# Substitutions in a minibinder against a flagellar basal-body/hook protein

The starting design was a 73-residue helical minibinder, modeled with its first two helices lying against helices of the target, a flagellar basal-body/hook protein C-terminal domain-containing protein.

Target sequence: MTSAISNALSGAQVQTKRVAASAHNVAAATVTVPSDAAEQEAGPLRVDPVSAVGGGARGQTRFLAPGYLPTYDPGDPQADAKGLVARPNVSLEQETVRQIEAQRAYEANLKVLQTGDAMLGSLLDHSS

Starting design: SSLRGISIKVLKYLAKAVKANPGSSTIKQVFKNNVEFAKKIFEFDDDEGDDEETERLLEEELEAFLALAKKIQ

Computed backbone of the complex, before any changes:
Amino acid sequence: MTSAISNALSGAQVQTKRVAASAHNVAAATVTVPSDAAEQEAGPLRVDPVSAVGGGARGQTRFLAPGYLPTYDPGDPQADAKGLVARPNVSLEQETVRQIEAQRAYEANLKVLQTGDAMLGSLLDHSS
Amino acid sequence: SSLRGISIKVLKYLAKAVKANPGSSTIKQVFKNNVEFAKKIFEFDDDEGDDEETERLLEEELEAFLALAKKIQ
Repeated sequence: MTSAISNALSGAQVQTKRVAASAHNVAAATVTVPSDAAEQEAGPLRVDPVSAVGGGARGQTRFLAPGYLPTYDPGDPQADAKGLVARPNVSLEQETVRQIEAQRAYEANLKVLQTGDAMLGSLLDHSS
Repeated sequence: SSLRGISIKVLKYLAKAVKANPGSSTIKQVFKNNVEFAKKIFEFDDDEGDDEETERLLEEELEAFLALAKKIQ
């Protein structure tokens, strides 16, 4: 497998992880927690891209810090005596953009992989 | 885990978000886009890392999410 194909596979894997982290964040965005529990709850994720020296990409999944932001909402049943809840530090608009960007990047890597496969198949089918 | 397994986790997260927010067209569209994305992953992913029983389960889960995507319109 050539370096370009190996790099494209690595890139596709990273973009899939970015989509997964973003999907987790979209689901987390619908859940508030009591302010006194926010430090103990697992929260939104981020993926830190790490470039490989030989080419390609890697991703590390980490918890976002801060994962929750105090929000004044005295009507929320989970509000404390000060009227505060902890809401996830997530923007659905930003997550939607991140998912679209990651999906497009995945598709670009997929085209590299598909082009390599088609070239191999053409060489096997046609000697002229 | 395999790319197919990761894509199913994505759909599980988003299906929960759809159930929790039945009035959100944005969350519904995010889910549907990711169902289409998962189909592309399943058509390409040729990785032999999973056994046949796991692959069958993942394909069944994808079919369930495809059916759900049709219903929420």

Along binder helix 1, L3, I6, V10, Y13, L14 and A17 followed the target from Q13 to A27, and N21 in the next loop reached target T30. On binder helix 2, N34 hydrogen-bonded to target Q99 and Q103, F37 and I41 lay against target Y106, and K40 formed a salt bridge with target E107. Beyond that helix, binder F44 covered target L110 and L113.

All structures here were computed, so every effect on binding is a prediction rather than a measurement. Substitutions always refer to the binder, and each candidate was compared with the parent sequence, the best design up to that point.

## 1. L14I, N33Y, F37V and K40Q

Together, L14I, N33Y, F37V and K40Q were predicted to be harmful, and the starting design remained the parent sequence. The candidate could not be placed reliably on the target. It reshaped the leucine facing target A23 and V26, shrank the ring against target Q103 and Y106, put a bulky tyrosine near Q103 and removed the charge paired with target E107. Any of these could have contributed.

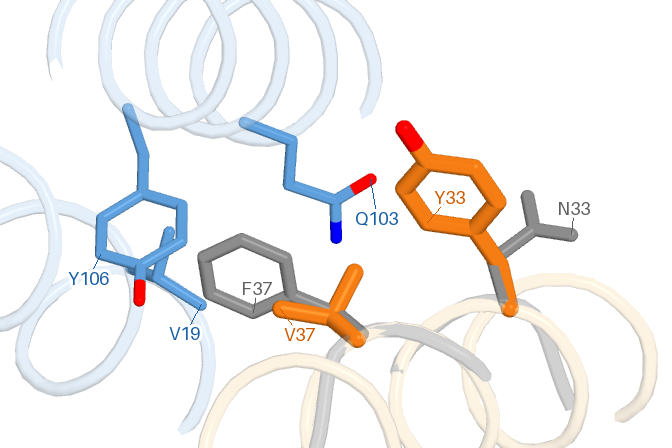
F37V and N33Y laid onto the earlier design's pose near target V19, Q103 and Y106, with old side chains gray, new ones orange and target residues blue. Dashes in these pictures mark polar contacts in a single prediction; the discussion ignores those that don't recur across predictions.

## 2. V30L

V30L, in helix 2, was predicted to stabilize the complex greatly and was carried forward. Valine had only grazed target T96 and Q99, whereas leucine rested against target V26 and T96. Its extra carbon probably filled a gap between the target helices. Helix 1 also gained contacts, binder I6 with target K17 and binder A17 with target V26.

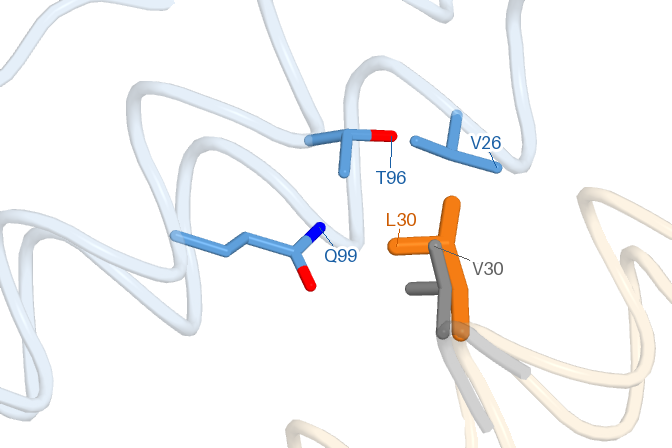
V30L beside target V26, T96 and Q99.

## 3. L14I

On its own, L14I was predicted to be strongly deleterious and was dropped. Leucine had reached from helix 1 to target A23 and V26, but isoleucine met only A23, and binder I6 lost target K17. Although the same size, isoleucine branches closer to the backbone, which may have kept it from V26.

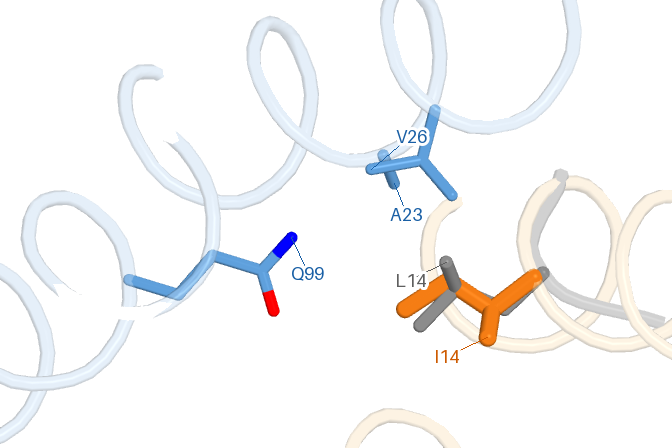
L14I with target A23, V26 and Q99.

## 4. Y13T, I27Y, N34H and F37S

The predicted effect of Y13T, I27Y, N34H and F37S was strongly negative, so the parent sequence stood. No dependable bound structure emerged. The set removed aromatic rings facing target H24 and Y106, enlarged the residue beside target V26 and L92, and replaced the asparagine bonded to target Q99 and Q103. The damage could not be assigned to any one substitution.

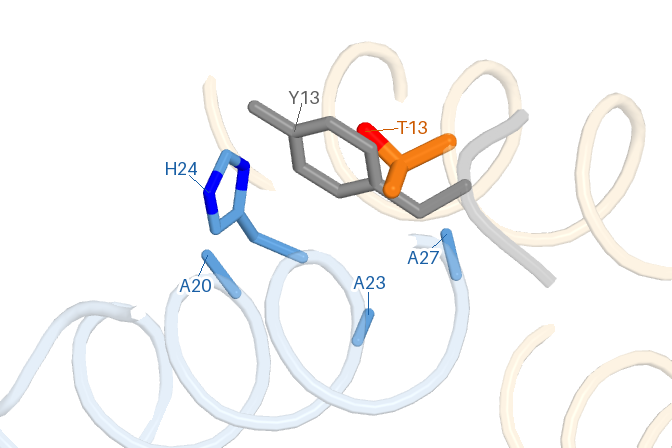
Y13T near target A20, A23, H24 and A27.

## 5. V10Y, Y13L, L14M and N21Q

V10Y, Y13L, L14M and N21Q were predicted to be neutral as a group and were not kept. Helix 1 held much the same surface: binder Y10 met target V19 and A20, binder L13 met target A23 and H24, and the flexible M14 still spanned target A23 and V26. Closer contact with target T30 may have offset the losses between binder L30 and target V26 and between binder N34 and target Q103.

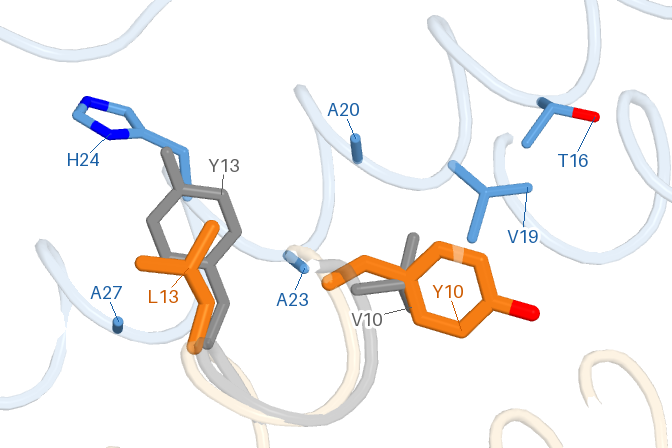
Y13L and V10Y along target V19, A20, A23 and H24.

## 6. F37T

F37T was predicted to destabilize the complex severely and was rejected. The helix 2 phenylalanine had bridged target V19, Q103 and Y106, and with threonine the binder's placement became uncertain. A small polar side chain presumably could not cover that surface, which also fits the earlier candidates carrying valine or serine here.

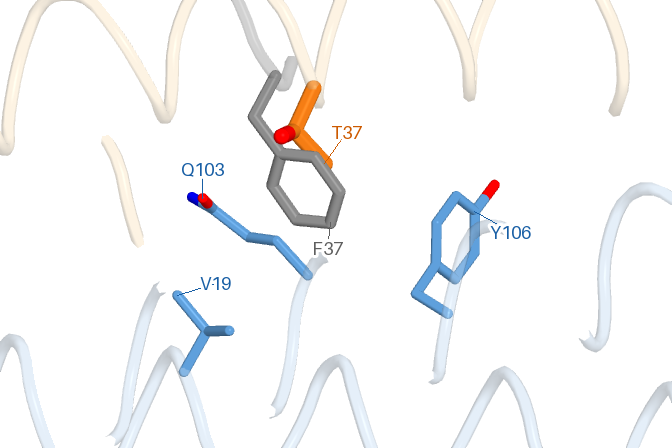
F37T facing target V19, Q103 and Y106.

## 7. I41V

I41V was predicted to be harmless, but brought no gain and was not adopted. Valine, like isoleucine, touched target Y106 from helix 2, suggesting that the extra carbon added little at this spot.

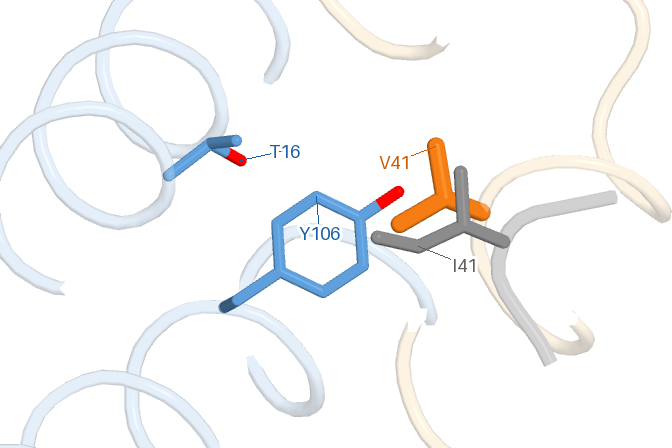
I41V with target T16 and Y106.

## 8. L3V and N21Q

The pair L3V and N21Q was predicted to be beneficial and entered the parent sequence. Near the start of helix 1, valine preserved contact with target Q13 and T16. In the loop, the longer glutamine settled against target T30, which asparagine had only brushed in the parent sequence. Binder A20 also reached T30, and binder F44 gained target Q114. The added reach may have helped, but neither substitution was tested alone, and N21Q had already appeared in a neutral group.

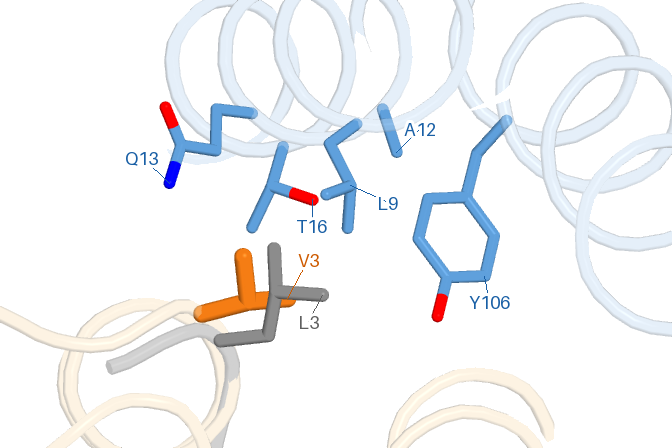
L3V near target L9, A12, Q13 and T16.

## 9. D46E

D46E was predicted to be neutral, leaving the parent sequence unchanged. The aspartate, in the loop after helix 2, had scarcely reached target L9, and glutamate made no lasting contact. Neither acid had much to offer a hydrophobic leucine.

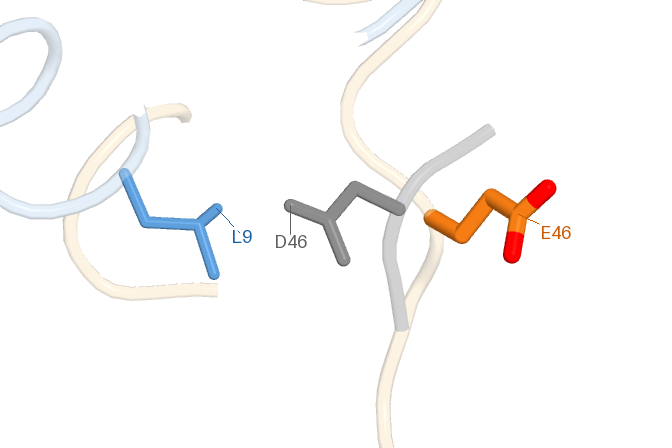
D46E beside target L9.

## 10. S7I and D46M

S7I with D46M had essentially no predicted effect and was set aside. In helix 1, isoleucine skimmed target T16 just as serine had. The loop methionine lay against target L9, A12, Y106 and L113, a largely hydrophobic patch suited to it. The contacts did not explain why this brought no benefit.

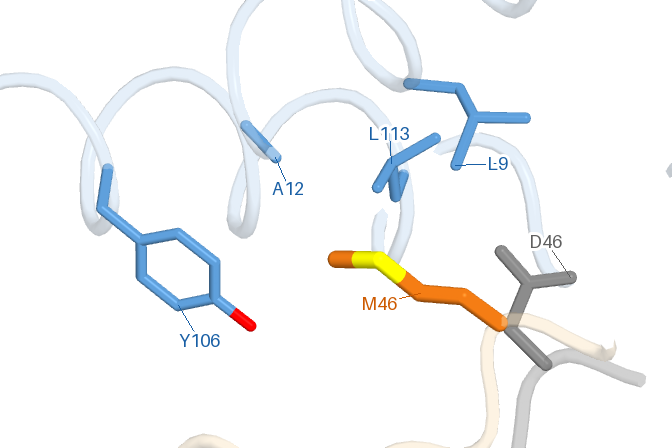
D46M among target L9, A12, Y106 and L113.

## 11. Y13F and A20R

Y13F and A20R, both in helix 1, were predicted to be harmless but no better, and the parent sequence stayed. Phenylalanine kept target A23 and H24 and added A27, so the tyrosine hydroxyl appeared dispensable. Where alanine had simply touched target T30, arginine hydrogen-bonded to T30 and the target A27 backbone and reached target V31. Again, a richer interface did not translate into a predicted gain.

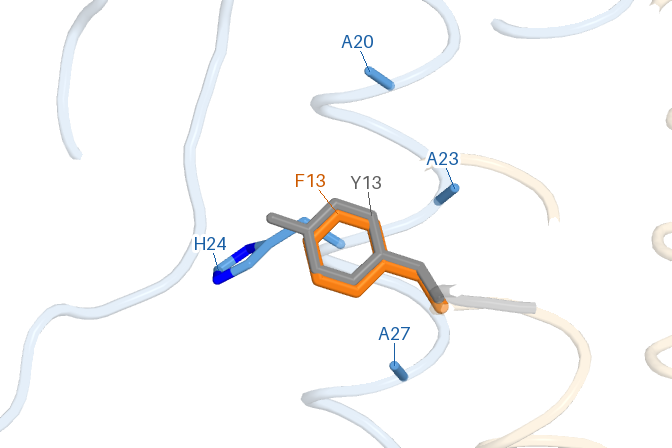
Y13F against target A20, A23, H24 and A27.

## 12. K9E

The charge reversal K9E was predicted to be neutral and was not retained. Neither side chain engaged the target consistently from this helix 1 position, which probably explains why the charge mattered so little.

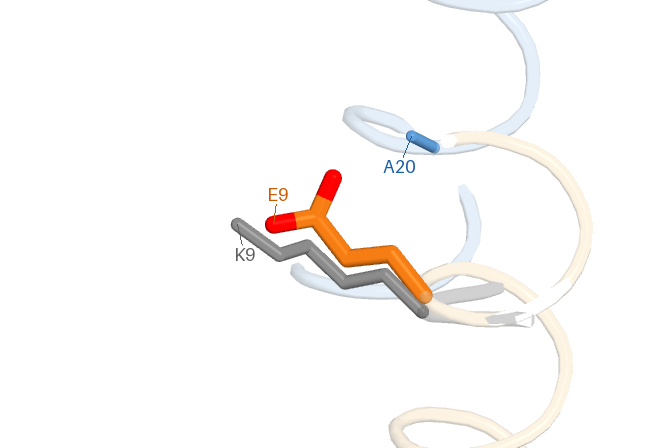
K9E with target A20.

## 13. L14Y and F44M

L14Y and F44M together were predicted to be very harmful and were discarded. Tyrosine still met target A23 and V26, but the loop methionine held only target L110, giving up L113 and Q114. Binder V3 lost target Q13 and T16, and binder I6 lost target K17, despite new contacts elsewhere with target A27 and Q99. The bulky tyrosine may have displaced helix 1, the missing ring may have loosened the loop, or both.

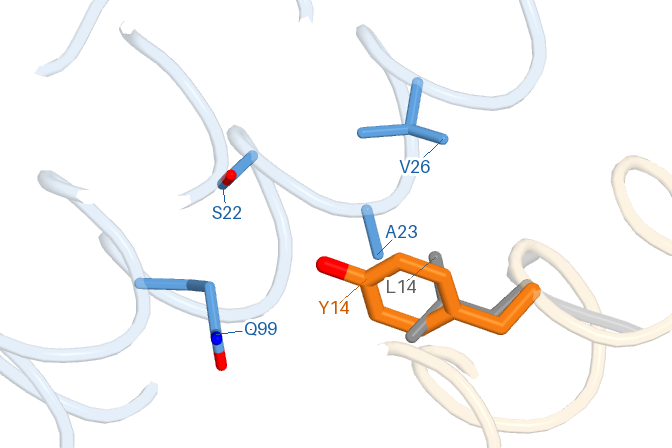
L14Y near target S22, A23, V26 and Q99.

## 14. I6D, S7A, A20R and I27V

The predicted effect of I6D, S7A, A20R and I27V was positive, and all four joined the parent sequence. Binder D6 gave up isoleucine's contact with target K17 but stayed against target T16 and hydrogen-bonded to it, while binder A7 lost serine's faint touch on T16. Binder R20 bonded to the target A27 backbone and leaned on target V31, and binder Q21 gained a bond to the target V26 backbone. In helix 2, binder V27 kept target L92.

The new hydrogen bonds plausibly secured both ends of helix 1. Credit belonged to the group, however, especially as A20R had been neutral alongside Y13F.

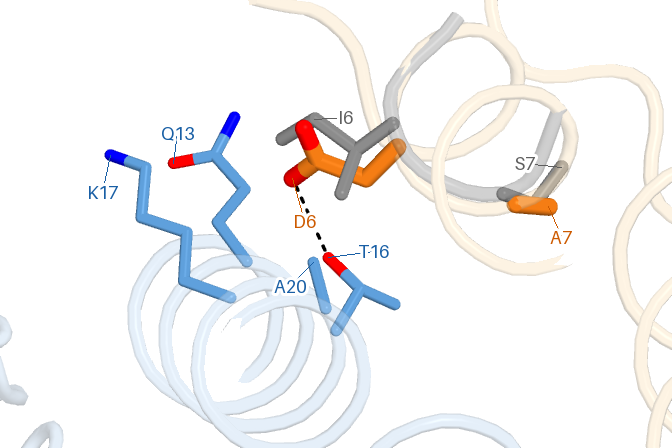
I6D and S7A along target Q13, T16, K17 and A20.

## 15. A17I

A17I was predicted to destabilize the complex greatly and went no further. Alanine had fitted against target V26 and A27, whereas isoleucine touched only V26. Binder R20 lost target V31, and binder Q21 lost both target T30 and its bond to the V26 backbone. The branched side chain probably wedged the end of helix 1 away from the target.

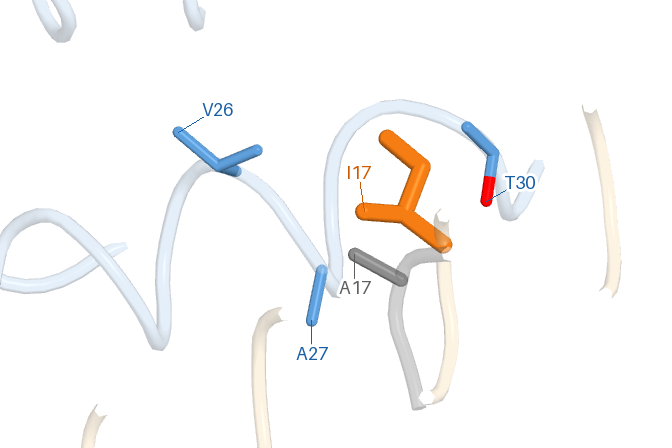
A17I beside target V26, A27 and T30.

## 16. N34L

N34L was predicted to be strongly deleterious, so the asparagine stayed. Its amide had hydrogen-bonded from helix 2 to target Q99 and Q103. Leucine, similar in size but nonpolar, met target V19 instead, which apparently did not compensate for depriving those glutamines of their partner.

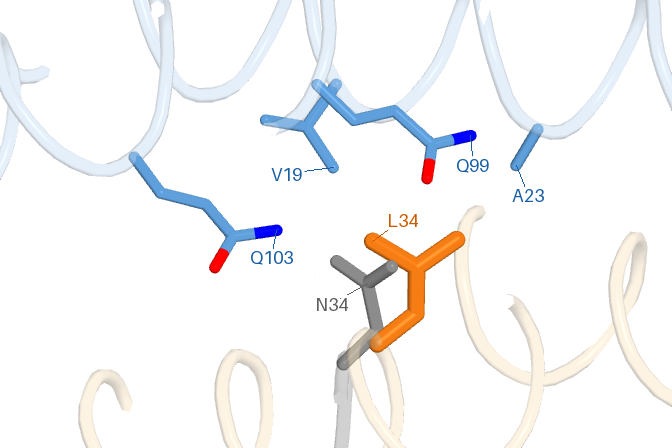
N34L with target V19, A23, Q99 and Q103.

## 17. D6K, V10D, L14I and A17L

Combining D6K, V10D, L14I and A17L had a large negative predicted effect, and none was kept. Without a reliable bound model, only the old contacts offered clues. These helix 1 changes replaced the aspartate bonded to target T16, put a charge opposite the nonpolar target V19, A20 and A23, repeated the unfavorable L14I and enlarged the alanine beside target V26 and A27. Their effects could not be separated.

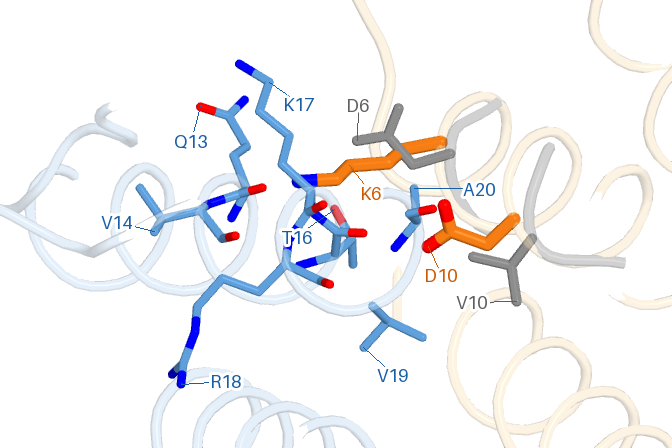
V10D and D6K laid onto the earlier design's pose near target T16, K17, V19 and A20.

## 18. E36R and K70E

E36R in helix 2 and K70E in helix 3 were predicted to be neutral, and the parent sequence was retained. Neither position made persistent contact with the target before or after, consistent with their tolerance of reversed charges.

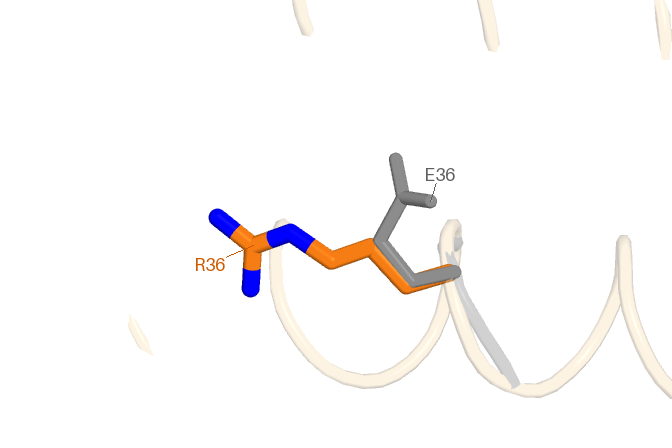
E36R, with no target residue close enough to be drawn.

## The final design and what the target favored

Candidate 14 was the best design overall, carrying L3V, I6D, S7A, A20R, N21Q, I27V and V30L. Together these were predicted to be highly beneficial relative to the start, and the interface was modeled with confidence.

Final design: SSVRGDAIKVLKYLAKAVKRQPGSSTVKQLFKNNVEFAKKIFEFDDDEGDDEETERLLEEELEAFLALAKKIQ

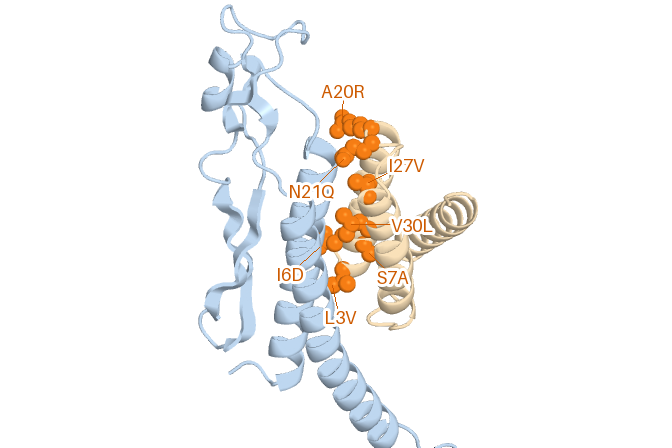
The whole final complex, with the target pale blue, the binder pale orange and side chains that differ from the start as orange spheres.

The predictions favored a closely fitted hydrophobic center. Single substitutions gave the clearest evidence: leucine at binder position 30 to reach target V26 and T96, leucine at 14 to span target A23 and V26, a small alanine at 17 against target V26 and A27, and phenylalanine at 37 over target Q103 and Y106. Beside this center, they favored a polar amide at binder position 34 to hydrogen-bond with target Q99 and Q103.

At the edges, the evidence came mostly from grouped substitutions. The preferred design had hydrogen-bonding side chains at binder position 6, for target T16, and at 20 and 21, for the backbone at the end of a target helix. It also kept binder F44 on target L110 and L113, binder N33 bonded to target Q103, and binder K40 paired with target E107. Binder positions 10, 13 and 41 accepted other largely hydrophobic residues.

The predictions argued against branching near the backbone at binder position 14, bulk at 17, a nonpolar residue at 34 and a small one at 37. Less certainly, they disfavored a charge at 10 or a large ring at 14. Reversing charges away from the interface, or adding hydrophobic contact at binder position 46, offered no predicted advantage.